Designing a small helical binder for a Lar family protein

The target is a restriction alleviation protein of the Lar family, from Cereibacter.

Target sequence: MNAGDDLKPCPFCGGTAQWFNFDDDCENAGGSAIECSGCGAASHVEFGRKENLASSWNRRAHLAEAAADVLAERARQISAEGWTPEHDDGHSRGQMATAAGCYILHQSHLGDELEVFWPWEMTWWKPTDRRRDLVKAAALLLAEIERLDRAEARAKTEATHA

Starting binder sequence: GRAERRRRIARMRELIAEGERSDLTPEDALYFAALIILFAPVMASPVIDARQERALEVVVRLTELLLARYR

Co-folded model of the target and the binder:
Amino acid sequence: MNAGDDLKPCPFCGGTAQWFNFDDDCENAGGSAIECSGCGAASHVEFGRKENLASSWNRRAHLAEAAADVLAERARQISAEGWTPEHDDGHSRGQMATAAGCYILHQSHLGDELEVFWPWEMTWWKPTDRRRDLVKAAALLLAEIERLDRAEARAKTEATHA
Amino acid sequence: GRAERRRRIARMRELIAEGERSDLTPEDALYFAALIILFAPVMASPVIDARQERALEVVVRLTELLLARYR
């Protein structure tokens, strides 16, 4: 019955997924499903090709193209430009959010004198087309959110070592 | 100097309140949010130099330009 496939955690809650096999004396006798022990999410029932349950359960939806582009730009900032989490942690005065604001406004009718807000050397200011600029802005906001999360985690660790 | 900075900060706060009462399009709401983000460091700065004074001047002017369409 379990063909050796490992089940990923529940896609909804992260809880433990497990096989459920219907007994001979119930409506779905001979069938199997996968269910989450934490939240009750469950797959459809299969009778013949039960290996398909594990592969279907483990498949995760593709991100929308916009979201994938934002994640790719964030990765590029780290790998190609050296904007690692450690580097970003030095930007505790809202620099990444401010830079995102500059990109958002750049090709709008409000795009006048934005260099006065730009927080870094102008060699880092690399606007192109509007869609790309918005992807950069979103990636900068993502980086700021990640920085806030790390700062929160450090504060909790320091409080336990007081 | 300091009196002029106070007037501009007070003006920006008036503009923020006006924008919050306005029925902004989704696009203009995005721009409004971006202008508020650009304003926040000006408020937080303990040292005001010529660049910060110009930044305050610019953010007020751009916010006025945005909201003029809703009056």

Every structure here is computed, and every change in binding is a prediction rather than a measurement.

Our first candidate replaces D with A at position 28, L with N at position 38 and A with Y at position 55. It ranks far lower than the start and cannot be placed reliably on the target. In the starting binder, L38 on the second helix rests against target T98, G101 and F117, while A55 on the third sits against V116 and F117. A polar amide may suit the first site poorly, and a large ring may crowd the second. Binder D28 only grazed target H109.

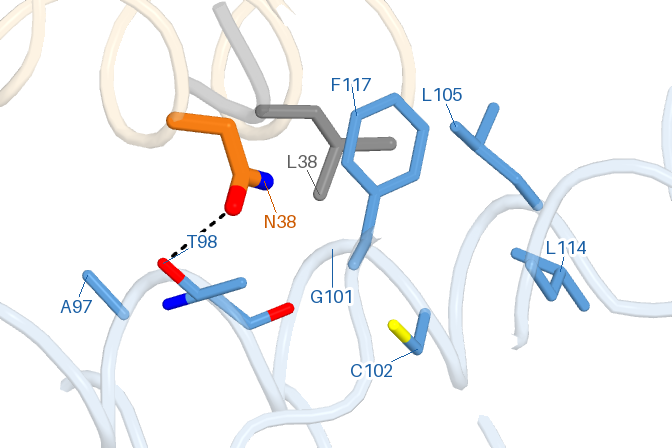
L to N at binder position 38 near target T98, G101 and F117, with the old side chain gray, the new one orange and target residues blue. These views use one predicted model apiece and draw its polar contacts as dashes; the text follows the consensus of the predictions, so the two can differ.

Back on the starting design, we change A to I at position 34, L to M at position 35 and A to S at position 55. Predicted binding is sharply reduced, with no dependable arrangement of the two chains. Binder A34 lay against target I104 and L105, and its neighbor L35 also met L105. A branched isoleucine may need more room than alanine leaves, and serine brings a hydroxyl to the nonpolar site at 55.

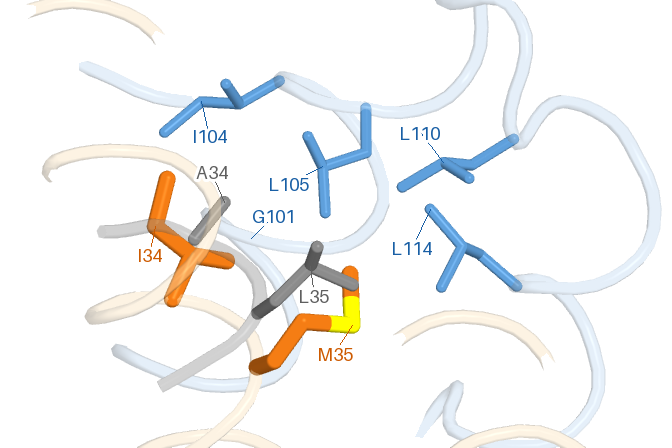
A to I at position 34 and L to M at position 35, beside target I104 and L105.

Next come L to I at position 38, L to D at position 62 and R to Y at position 69. This candidate ranks far lower, and its placement is uncertain. Binder L62 leaned on target L110, and an aspartate there would bring negative charge near the acidic target residue D112. Isoleucine at 38 stays hydrophobic but changes shape, while binder R69 had little contact to lose.

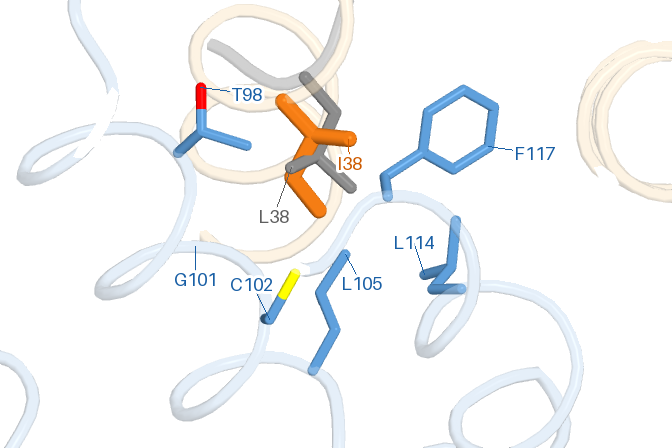
L to I at position 38, with target T98, G101 and F117.

Now take D to P at position 23, P to G at position 41 and L to K at position 62. The modelled interaction gets stronger, and all three carry forward into the best design so far. Like the leucine, binder K62 lies against target L110, but it also hydrogen bonds to the backbone of L110 and D112 and forms a salt bridge with D112. Lysine offers a hydrocarbon stem and a positive tip, a good match for this partly greasy, partly acidic loop.

Elsewhere, binder V42 gains contact with target F117 and binder P46 with target R93, while binder Y31 loses L110. Position 23 stays clear of the target and position 41 only brushes T98. The lysine is the most visible explanation, though the gain belongs to the three replacements together.

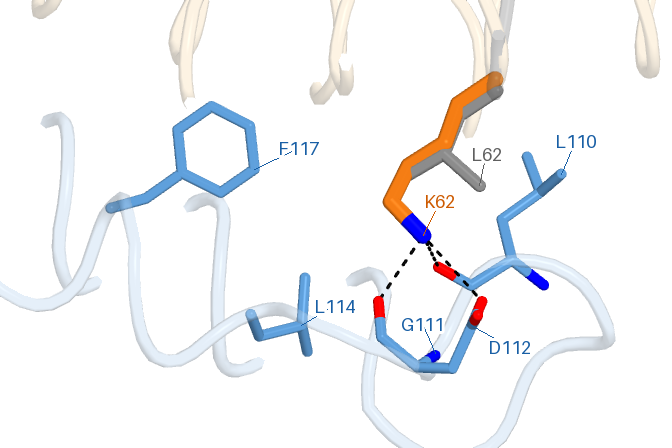
L to K at position 62, beside target L110, G111 and D112.

From this new design we go from P to D at position 23, K to L at position 62 and L to E at position 65. Predicted binding drops a long way. The restored leucine touches target L110 but loses the salt bridge and backbone hydrogen bonds. Binder E65 sits closer against L110 than L65 did, yet a carboxylate is probably a poor partner for a leucine in an acidic loop.

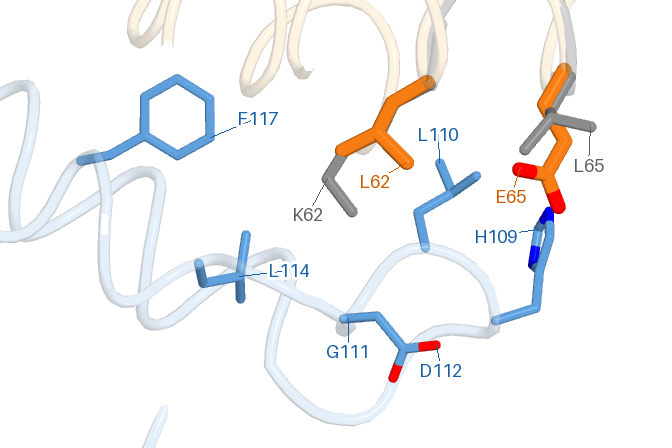
K to L at position 62 and L to E at position 65, with target H109, L110 and D112.

Another candidate has A to Q at position 34, L to V at position 35 and V to A at position 59. It falls far below the best design so far, with no trustworthy binding geometry. Glutamine puts a larger, polar group where alanine met target I104 and L105. The other two replacements shorten side chains that reached target L105 and F117, plausibly leaving gaps.

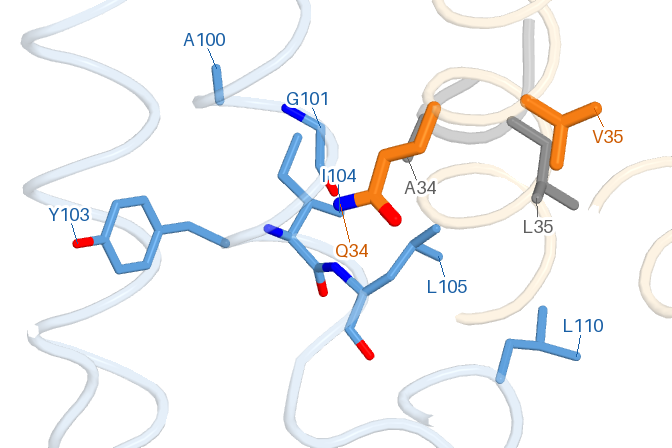
A to Q at position 34 and L to V at position 35 near target I104 and L105, with the variant overlaid on the earlier design's pose.

We then try I to V at position 37, R to K at position 51 and L to I at position 66. The modelled interaction gets much weaker, and the binder's position is unresolved. Binder R51 was hydrogen bonding to the backbone of target E115, V116 and W118. Lysine keeps the charge but lacks arginine's broad, flat array of donors, which may matter here. The other replacements reshape side chains that met target A97 and L110.

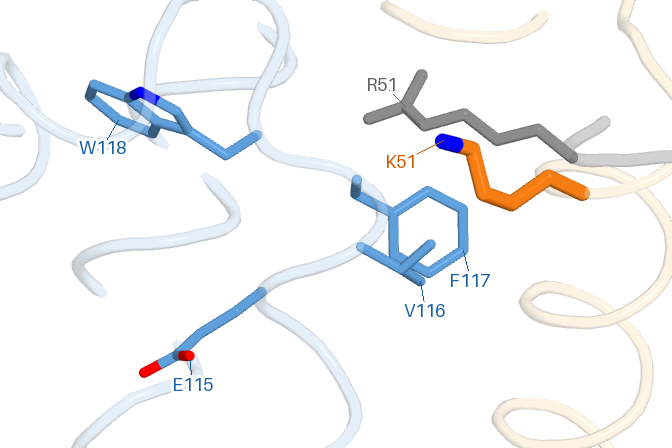
R to K at position 51, beside target E115, V116 and W118.

With A to E at position 17, P to D at position 23 and K to L at position 62, the design ranks lower. Neither 17 nor 23 has a lasting contact with the target. Position 62 again loses its polar bonds to the target loop, although binder Y31 recovers L110. This supports a role for the lysine without isolating it. The same two reversions fared worse when paired with E65, hinting that a glutamate costs more there than at 17.

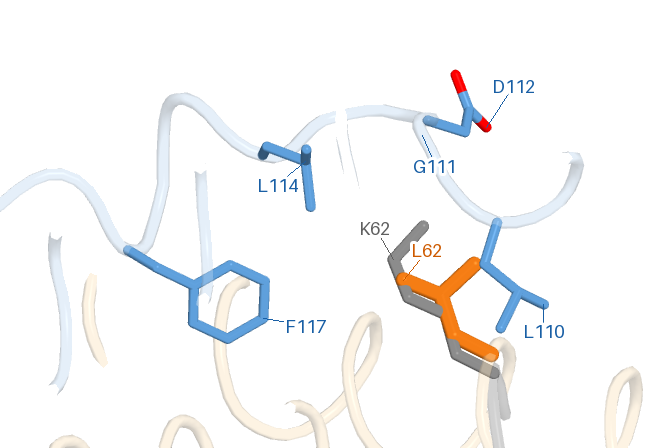
K to L at position 62, with target L110 and D112.

Consider V to F at position 58, K to Y at position 62 and L to W at position 66. Predicted binding is greatly reduced, and no convincing complex emerges. Binder V58 fitted against target E113, V116 and F117, while K62 and L66 both met L110. Three aromatic rings along one helix face may be too bulky, and tyrosine cannot supply the salt bridge to target D112.

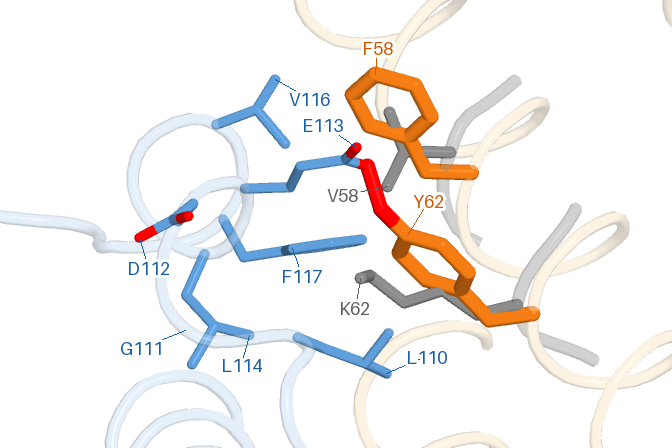
K to Y at position 62 and V to F at position 58, near target L110, D112, V116 and F117.

The next replacements are Y to H at position 31, I to E at position 36 and S to N at position 45. This candidate ranks higher and becomes the best design so far, with all three retained. The smaller ring of binder H31 keeps the hydrogen bond to target R130 and the contacts with L105 and S108, but gives up I104. Positions 36 and 45 make no persistent target contact before or after. The contacts do not explain the improvement, and we cannot assign it to one replacement.

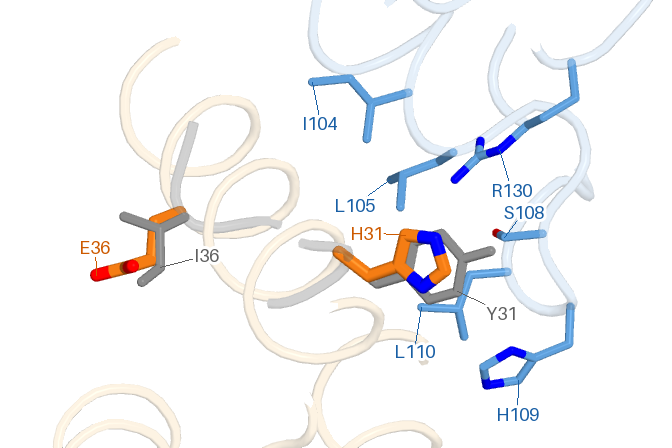
Y to H at position 31 and I to E at position 36, with target I104, L105, S108 and R130.

Building on that, we change L to M at position 35, A to N at position 55 and L to S at position 66. The modelled interaction weakens, and the binder shifts. Its N55 hydrogen bonds to the backbone of target E113 but loses F117, and S66 no longer reaches L110. Binder M35 and H31 pick up L110, and L38 gains contacts at T98 and C102. However, H31 lets go of target S108 and R130, and binder P46 leaves R93. The new contacts apparently fail to repay those losses.

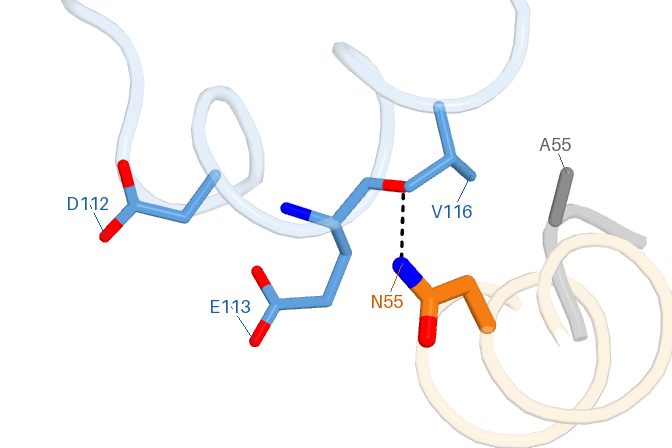
A to N at position 55 near target E113 and V116, with the old binder overlaid on the new pose.

What about R to I at position 51, R to M at position 61 and K to Q at position 62? The candidate ranks far lower. Binder I51 still touches target V116, but its side chain cannot hydrogen bond to the target backbone. M61 and Q62 both lose their salt bridges to target D112, and Q62 also loses the lysine's backbone bonds. Removing three positive charges facing an acidic stretch is a likely cause.

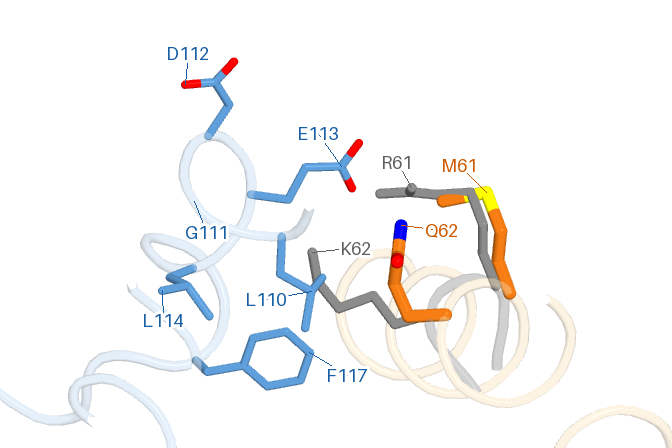
K to Q at position 62 and R to M at position 61, beside target L110, D112 and E113.

Now we replace H with M at position 31, V with I at position 59 and R with K at position 61. Predicted binding falls steeply, and the binder settles differently. Its M31 touches target L105, H109 and L110 but loses the hydrogen bond to R130. I59 trades target F117 for L110, E113 and L114, and K61 fails to keep the salt bridge to D112. Binder R51 also loses its bond to E115. Added nonpolar contact seems a poor exchange for these polar links.

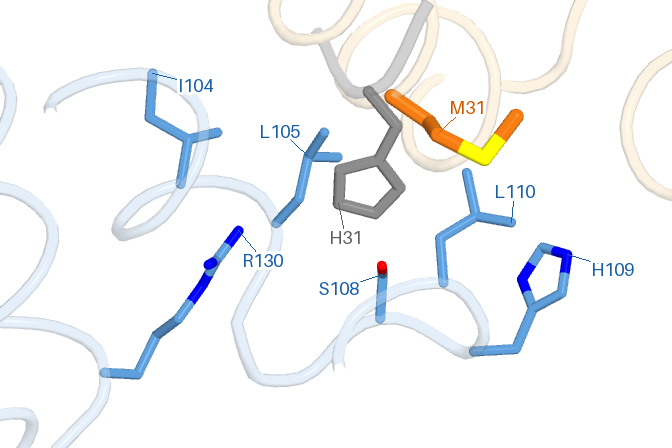
H to M at position 31, with target L105, H109, L110 and R130.

Then come V to I at position 42, A to K at position 44 and K to R at position 62. The result ranks far lower, without a reliable docked structure. Binder V42 met target F117, where extra bulk may not fit, and A44 only skimmed target R93, which could repel a lysine. Arginine at 62 preserves the charge, but its wider tip may not reproduce the lysine's bonds.

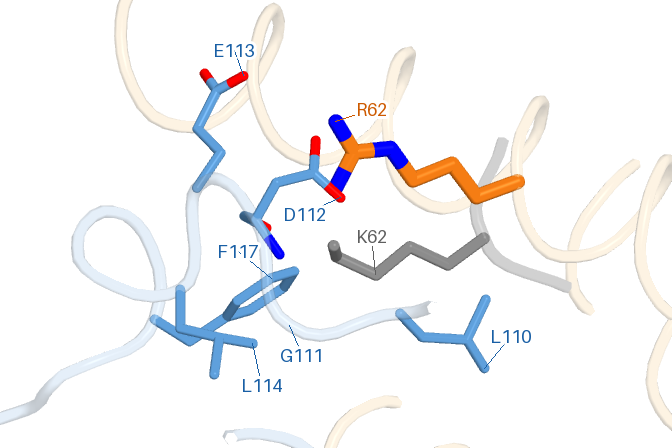
K to R at position 62 near target L110 and D112, with the variant overlaid on the earlier design's pose.

We also try L to A at position 38, R to L at position 51 and R to M at position 61. The modelled interaction is far weaker. The binder moves, and none of the three new residues holds a contact with the target. Gone are position 38's fit against target T98, G101 and F117, position 51's backbone hydrogen bonds and position 61's salt bridge to D112. Losing both kinds of anchor probably explains the move.

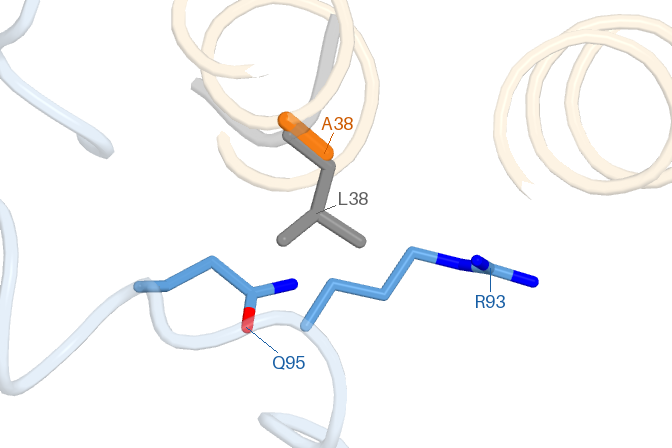
L to A at position 38, with target R93 and Q95 and the old binder overlaid on the new pose.

Take A to N at position 34, V to A at position 59 and R to Y at position 61. Predicted binding is heavily reduced, and where the binder sits is unclear. Asparagine brings an amide to target I104 and L105, alanine shortens the reach to F117, and tyrosine removes a charge partner of D112. Any of these could contribute.

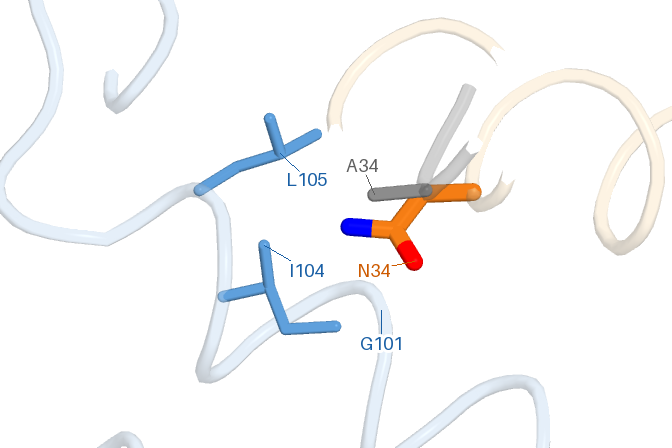
A to N at position 34 near target G101, I104 and L105, with the variant overlaid on the earlier design's pose.

The best design overall is therefore the one carrying P23, H31, E36, G41, N45 and K62. It ranks far higher than the start, and its interface is predicted with confidence.

Final binder sequence: GRAERRRRIARMRELIAEGERSPLTPEDALHFAALEILFAGVMANPVIDARQERALEVVVRKTELLLARYR

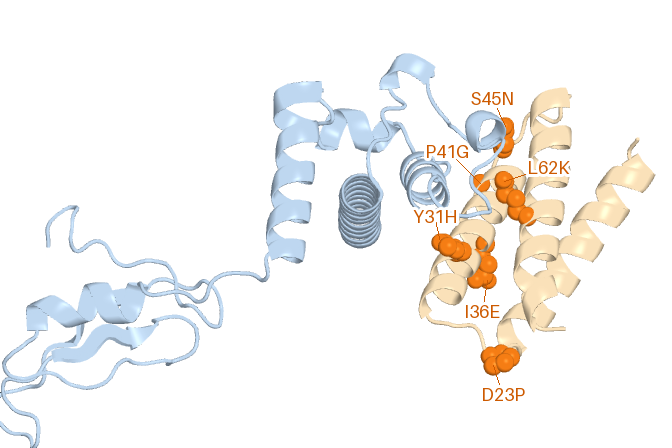
The final complex, with the target pale blue, the binder pale orange and side chains that differ from the start as orange spheres.

So what does this target want? The predictions favor a close-fitting hydrophobic face. On the binder's second helix, L30, A34, L35, I37 and L38 cover the target helix from A97 to L105. Binder V42, A55, V58 and V59 gather around target F117, and L66 meets L110. Around them, the predictions favor specific polar partners: binder R51 for the target backbone at E115, V116 and W118, R54 for E113, R61 and K62 for D112, and a hydrogen-bonding ring at 31, histidine in the best design, for R130.

They disfavor enlarging the alanines at 34 and 55, shrinking or polarizing the hydrophobic core, crowding the third helix with aromatics, and removing positive charge or adding acid beside the target's acidic loop. Even conservative swaps appear in candidates that rank far lower. Because replacements always came in groups, these preferences are inferences from patterns across candidates.